The target is a DUF4399 domain-containing protein from Flavobacteriia.

Target sequence: MKISNLLLASSIAVLAACNSESNTEEVETTTTETEVTQEEEAASDYLSVPEGASVHFANIENGATVSSPVHVEMAVEGMTVKPAGEMEVGTGHHHIIINKGHISKGDIVPADEMNIHYGAGQTETDLELEPGTYTLTMQFANGAHQSYGEQMSATVEIVVE

Starting binder sequence: PPPPPPISRAARRRRLERQIEDLIEEIRAKIRRLRYLIRELRNNSESDPRAVRRLIRAIRNAIMTIIIDIRLLIRLLRQ

Predicted structure:
Amino acid sequence: MKISNLLLASSIAVLAACNSESNTEEVETTTTETEVTQEEEAASDYLSVPEGASVHFANIENGATVSSPVHVEMAVEGMTVKPAGEMEVGTGHHHIIINKGHISKGDIVPADEMNIHYGAGQTETDLELEPGTYTLTMQFANGAHQSYGEQMSATVEIVVE
Amino acid sequence: PPPPPPISRAARRRRLERQIEDLIEEIRAKIRRLRYLIRELRNNSESDPRAVRRLIRAIRNAIMTIIIDIRLLIRLLRQ
């Protein structure tokens, strides 16, 4: 069943260990360093969410009865949809989470049968679901698949017949 | 957990296969981006220090996103 044994994964894992940063040299910081550091931190805040930004289901109201495949249209306000390629402030892509709520800001959205990534920047999809009651949670995330949190999420309950 | 119905199992497999294919293509794009950034760093290694620091951060971020994607891909493949 699961027989994938990727040499790529083992090669890249070494680089991840080197990215563990314990930067404790702040003892020797000066006033001029403080302003440069603040600029760099602001420019790299890939979790920032503009005030008033939101997402919503454009074609599904809470409590709707629908048939499978369920057609889902995902709308964004105040941020830009892009493929999950590079980290860029103010951009992201959609995930749909079946039967669970939003993912906390900064956490990685899981990838499995109940957590679907739309990493090519899709804004609509068709979901094959058996008859039953579900919640669908739309979650916006950055290029690293880190959640933008509750503000950039929306949940609807649907009945599939 | 109870097993899904047979038809649901087939739909589930198709959904997972599409996710795997999409994630592989995403990883390829991120690797192309990483190669570009490394080339930019080499070509601009004597630029002002702020520009060099920005390139090094971008490279670090690109590597991080690739590692995350590979972990997600492994998780999908084990489904």

Every structure described here, and the effect of each sequence change, is computed rather than measured.

## Phenylalanine at 26

After E26->F, is the binder predicted to bind the target more or less avidly? Far less avidly, it seems. In the starting design, E26 on the binder's first helix hydrogen-bonds to the target's H145. A phenyl ring cannot replace that bond, and the mutant has no reliably predicted placement on the target. The start remains our working design.

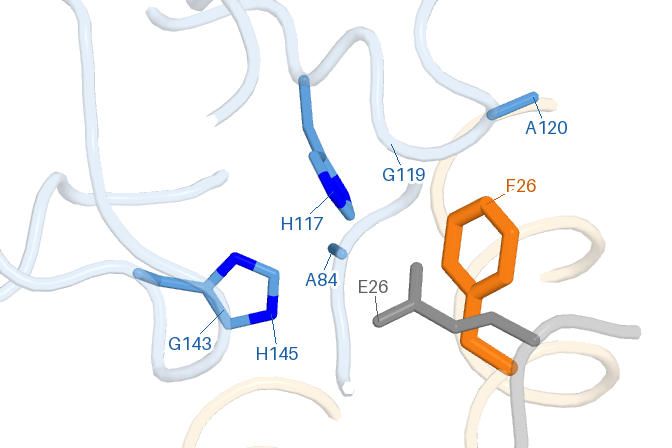
E26->F near target A84, H117 and H145, with the old side chain gray, the new one orange and target residues blue. Dashes in these pictures mark polar contacts in a single prediction; some don't hold up in repeat predictions, and the text doesn't count them.

## Leucine at 26

Would E26->L likely compromise the binder's hold on the target? Yes, the predicted hold is much weaker, again with no dependable bound arrangement. Leucine is smaller than phenylalanine but equally unable to bond to target H145, which suggests that the missing polar group matters more than bulk.

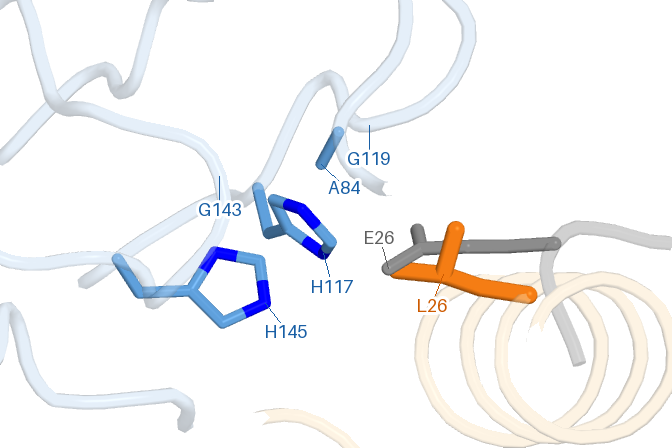
E26->L near target A84, H117 and H145.

## Glutamine at 30

Give me a call on K30->Q: keep, cut, or indifferent? Indifferent; predicted binding is flat, so the lysine stays. This first-helix residue rests against target G85 and hydrogen-bonds to the backbone of G143. Glutamine keeps only the G85 contact, but the binder shifts and its T65 bonds to the G85 backbone, perhaps making up the difference.

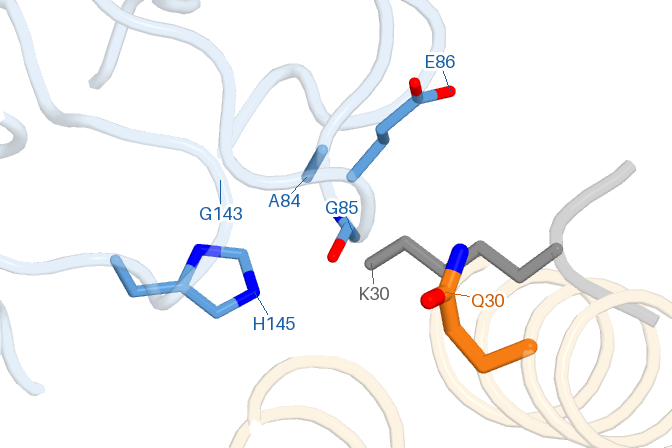
K30->Q near target G85, E86 and G143.

## Positions 26 and 68

Could E26->M with I68->L weaken the interaction? Yes, the prediction is far weaker, and the complex is too uncertain to read. Methionine gives up the glutamate's bond to target H145, while leucine reshapes a second-helix side chain that lay against target I108. The earlier mutants make position 26 the natural suspect, though we cannot separate the two edits.

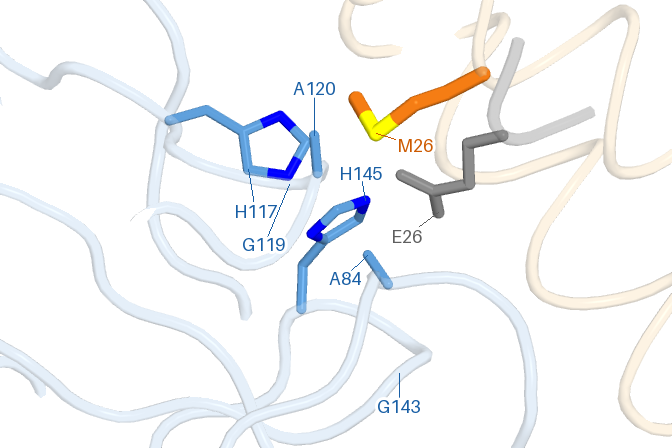
E26->M near target A84, H117 and H145.

## Positions 12 and 78

Is binding lost with R12->K and R78->Y? No, it is predicted to be preserved, though without a gain neither edit is adopted. The binder's R12, in the first helix, lies against target E113 and forms a salt bridge with it. Lysine keeps the contact and the positive charge but loses the bridge, which therefore looks dispensable here. Position 78, in the second helix, makes no lasting contact either way.

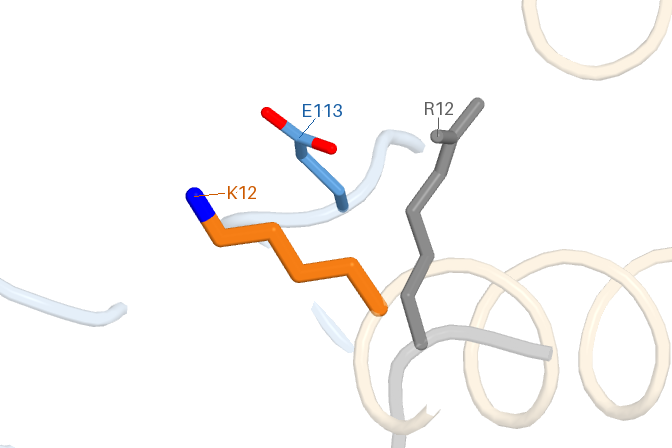
R12->K beside target E113.

## Glutamate at 23

Might the L23->E mutant be expected to bind more poorly? Yes, poorer binding is expected. L23, in the binder's first helix, has no consistent partner at this stage, and glutamate adds a hydrogen bond to target H117. As the binder moves, its Q19 bonds to the backbone of target N115 and its T65 meets G85, while its K30 loses G143. The contacts alone don't explain the decline; placing a charge at a sheltered spot may cost more than the new bond repays.

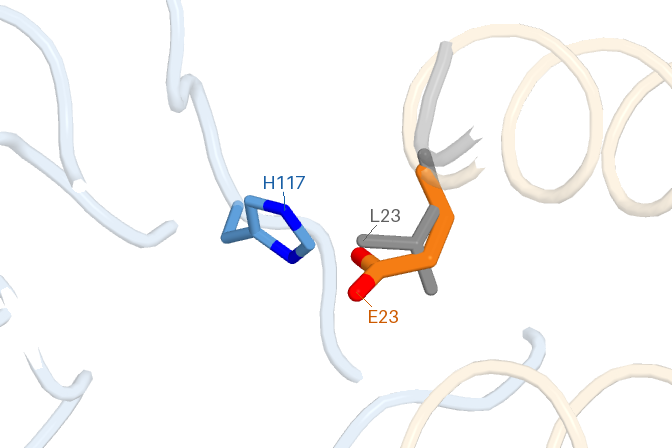
L23->E beside target H117, with the old binder laid onto the new pose.

## Positions 8 and 79

After S8->K and Q79->M, should the binder bind more or less avidly? Less avidly, the prediction suggests. These positions lie in loops at opposite ends of the binder, and each keeps its target neighbour, E130 for position 8 and D112 for 79. Lysine forms no salt bridge, however, and the binder's R15 slips off target I116. That lost packing may contribute, but neither edit can be singled out.

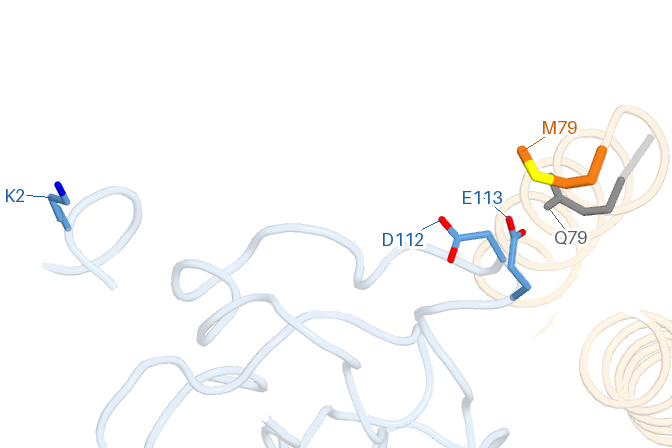
Q79->M near target D112 and E113.

## Alanine at 72

Would L72->A likely compromise the hold? Yes, the modelled hold loosens greatly. From the binder's second helix, L72 nestles among target I108, P110, A111 and H145. Alanine only grazes A111, and the binder's T65 also parts from target M87. The leucine appears to be a hydrophobic anchor, filling a space that a methyl group cannot.

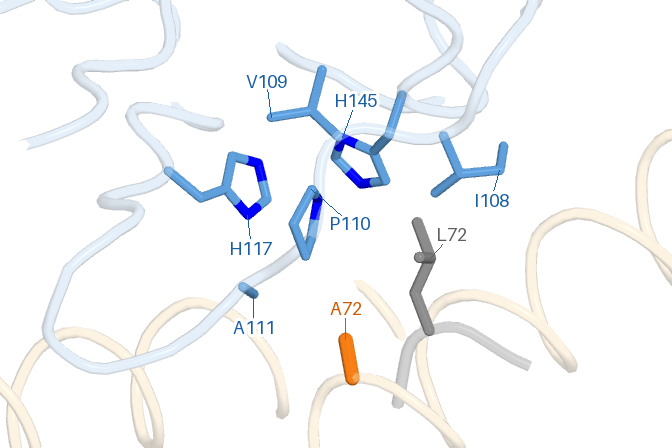
L72->A among target I108, P110, A111 and H145.

## Positions 15 and 76

What is your call on R15->H with L76->I: keep, cut, or indifferent? Cut; predicted binding worsens. The binder's R15 reaches from the first helix to hydrogen-bond with the backbones of target E113 and E128. The shorter histidine loses both bonds, though it still lies against I116. On the second helix, isoleucine keeps the leucine's contact with target A111 but drops D112. Either loss could matter, and new contacts from binder I7 to target L129 and binder L16 to target D112 evidently fall short.

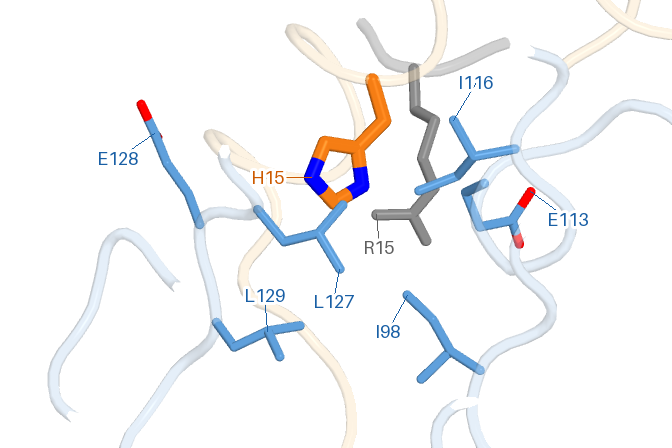
R15->H near target E113, I116 and E128.

## Positions 19 and 78

Could Q19->R with R78->E weaken the interaction? Yes, it likely weakens it severely, leaving no trustworthy model of the complex. Q19, in the binder's first helix, bonds to the backbone of target D112 and leans on I116, a fit that arginine may be too long to reproduce. The binder's R78 has no regular partner, but reversing its charge near an acidic target surface could also hurt.

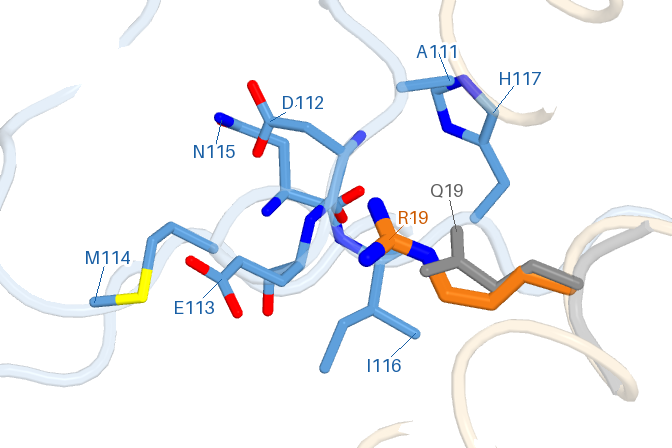
Q19->R near target D112 and I116, with the mutant laid onto the earlier design's pose.

## Positions 76 and 78

Is binding lost with L76->E and R78->L? Yes, predicted binding declines steeply, and the binder finds no convincing position. Its L76 had rested against target A111 and D112, so glutamate would bring a negative charge next to an aspartate. Repulsion is a plausible cause, though the edit at 78 removes a positive charge at the same time.

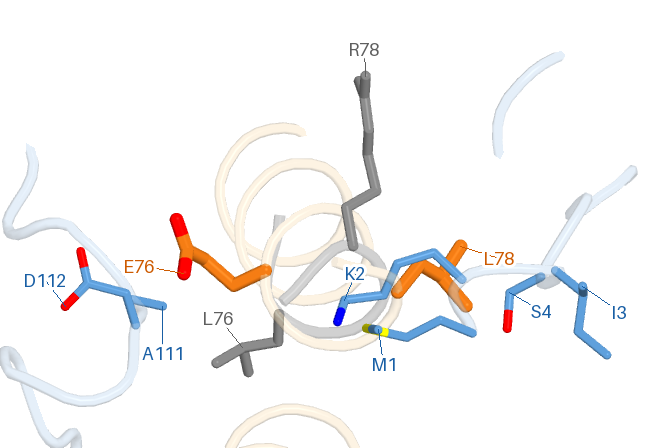
L76->E and R78->L with target A111 and D112, the mutant laid onto the earlier design's pose.

## Positions 23 and 72

Might the mutant with L23->H and L72->Y be expected to bind more poorly? Yes, much more poorly, and its placement is uncertain. Tyrosine may overfill the space by target I108 and H145 that leucine occupies and alanine leaves vacant. Yet the binder's position 23 has already fared badly with a polar side chain, so histidine may share the blame.

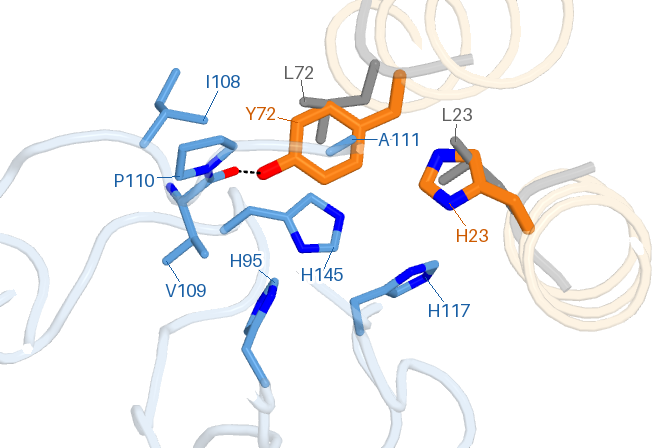
L72->Y and L23->H with target I108, P110, H117 and H145.

## Positions 30 and 60

After K30->N and R60->N, is binding predicted to be more or less avid? Apparently neither, and the working design stands. Asparagine at 30 loses the bond to target G143 and merely brushes A84 and G85, while position 60, in the second helix, stays out of contact. The binder's T65 leaves target M87 and A144 to touch G85 and bond to its backbone. As with glutamine at 30, this edge of the interface seems able to rearrange at little cost.

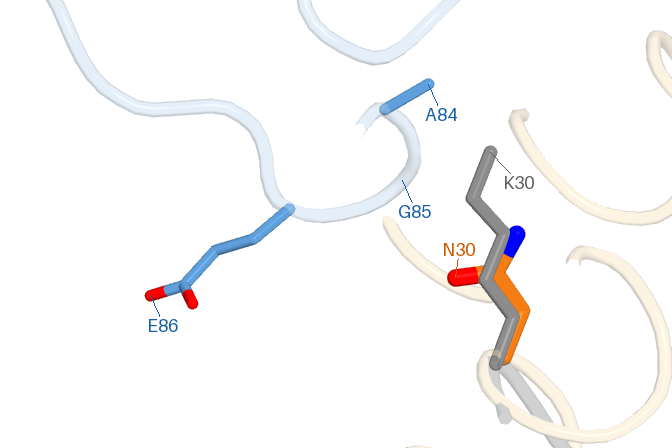
K30->N near target A84, G85 and E86, with the old binder laid onto the new pose.

## Glutamine at 68

Would I68->Q likely compromise the hold? Yes, a large loss is predicted. The binder shifts, but its glutamine still touches target I108, as the isoleucine did. The explanation is probably chemical: an amide pressed against a hydrocarbon gives up water without finding a hydrogen-bond partner, whereas two isoleucines shield each other.

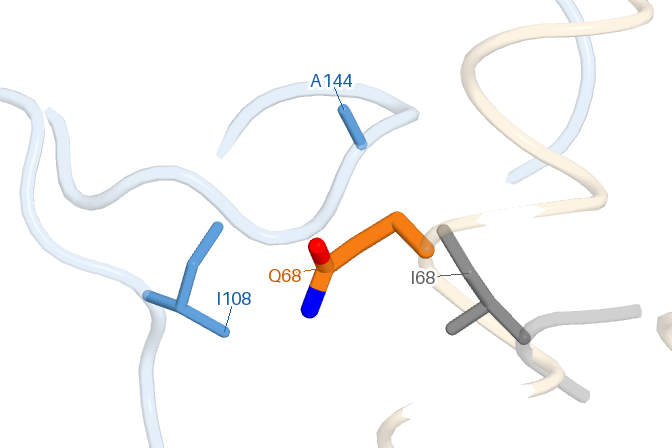
I68->Q near target I108 and A144.

## Arginine at 79

And your call on Q79->R: keep, cut, or indifferent? Keep; predicted binding improves, and this becomes the working design. The binder's last residue still lies against target D112 and now also forms a salt bridge with E113. With the accompanying shift, binder L16 meets D112 too. A long, positive side chain seems to suit this acidic loop, offering a charge pairing that neither glutamine nor methionine can.

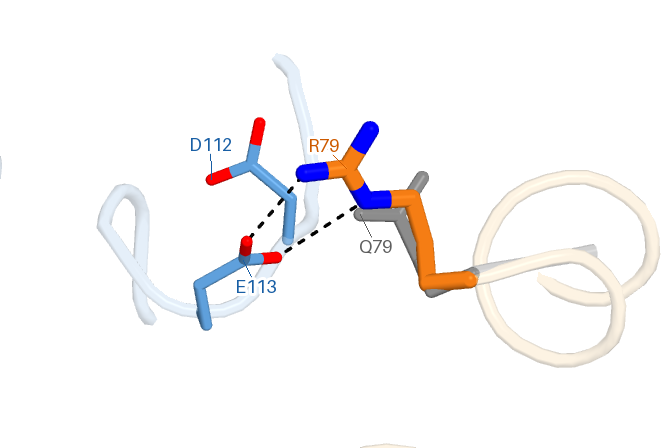
Q79->R beside target D112 and E113, with the old binder laid onto the new pose.

## Alanine at 19

Could Q19->A weaken the interaction? Yes, it likely does, relative to the working design with R79. Alanine loses the backbone bond to target D112 and the packing on I116. The effects spread: binder L16, E26 and K30 lose contacts with target D112, A84 and G143, respectively, although binder S8 gains a bond to E130 and L76 settles against D112. We can infer that glutamine helps seat the whole first helix.

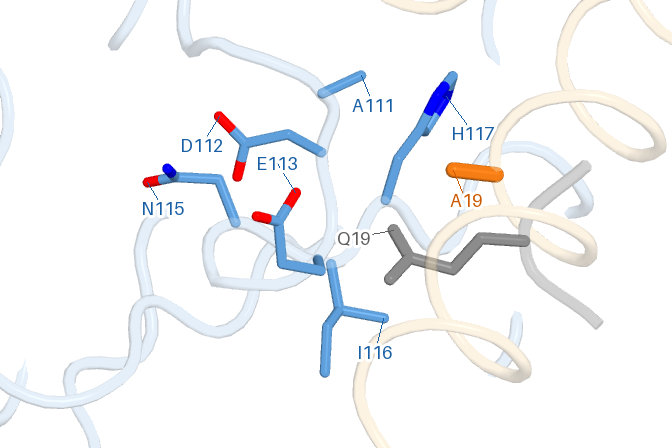
Q19->A near target D112 and I116.

## Positions 58 and 67

Is binding lost with A58->R and I67->Q? No, a gain is predicted, and both edits enter the working design. Neither second-helix position had a stable target contact. Now R58 forms a salt bridge with target E86, and the binder's M64 comes to rest on target M87, while Q67 remains clear of the target. The bridge is an appealing explanation, but neither edit is tested alone.

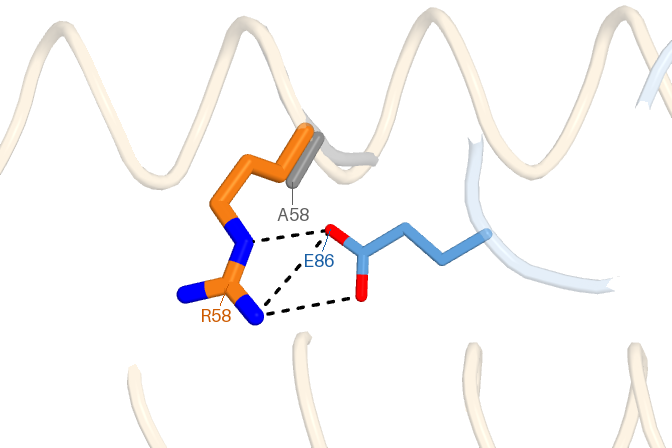
A58->R beside target E86, with the old binder laid onto the new pose.

## Positions 7 and 54

Might the mutant with I7->Y and R54->Y be expected to bind more poorly? No; binding should be similar, and the working design is unchanged. In the binder's opening loop, I7 only skims target E128 and E130. Tyrosine instead lies against E113 and M114 and bonds to the E113 backbone. Position 54, in the second helix, has no steady partner before or after. The contacts don't explain why the extra interactions bring no gain.

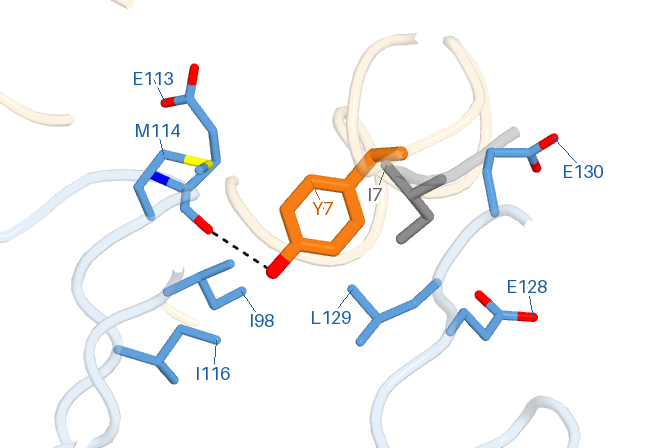
I7->Y near target E113, M114, E128 and E130.

## Positions 50 and 65

After R50->A and T65->S, does the binder bind more or less avidly? Apparently neither; predicted binding looks unchanged, so we leave both edits behind. Position 50, in the second helix, makes no sustained contact. Further along, serine lacks threonine's methyl group and keeps target A144 but loses M87. Binder M64 also leaves M87, while binder L72 picks up target P110. The packing around M87 therefore seems negotiable.

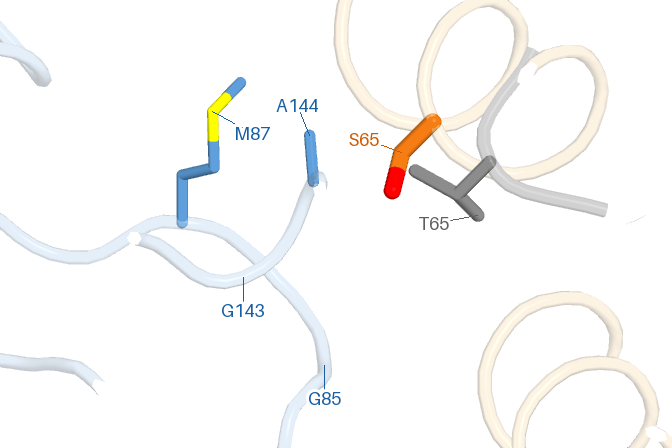
T65->S near target M87 and A144.

## What this target wants

The best design carries Q79->R, A58->R and I67->Q. It is predicted to bind better than the start, with a confidently modelled interface.

Final binder sequence: PPPPPPISRAARRRRLERQIEDLIEEIRAKIRRLRYLIRELRNNSESDPRAVRRLIRRIRNAIMTIQIDIRLLIRLLRR

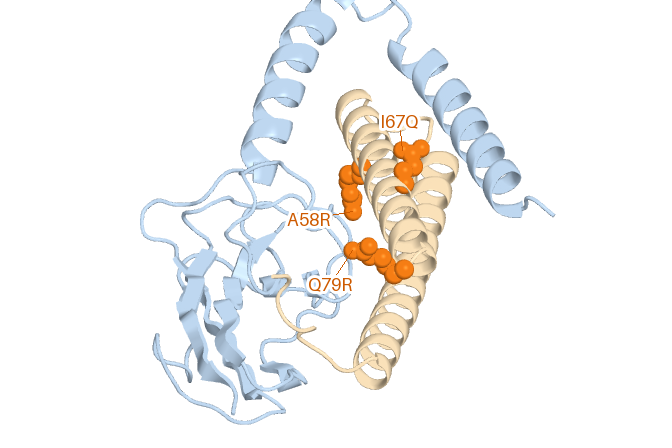
The whole final complex, with the target pale blue, the binder pale orange and side chains that differ from the start as orange spheres.

The predictions favor a hydrophobic core on the binder's second helix: isoleucine at 68 against target I108, and leucine at 72 among I108, A111 and H145. They also favor leucine at 76, beside A111, though it is changed only in paired edits.

Around that core, they favor well-placed polar groups. Binder E26 and the untested D69 both bond to target H145, Q19 bonds to the D112 backbone, and R15, also changed only in a pair, bonds to the backbones of E113 and E128. Arginines suit the target's acidic rim, most clearly at 79, facing E113, and probably at 58, facing E86. Binder positions 7, 12, 30 and 65 look more forgiving.

The predictions argue against hydrophobic replacements at 26, a polar amide at 68, trimming 19 or 72 to alanine, and glutamate at 23, where the final leucine rests on target H117. Less certainly, they discourage arginine at 19, a large ring at 72 and negative charge near target D112.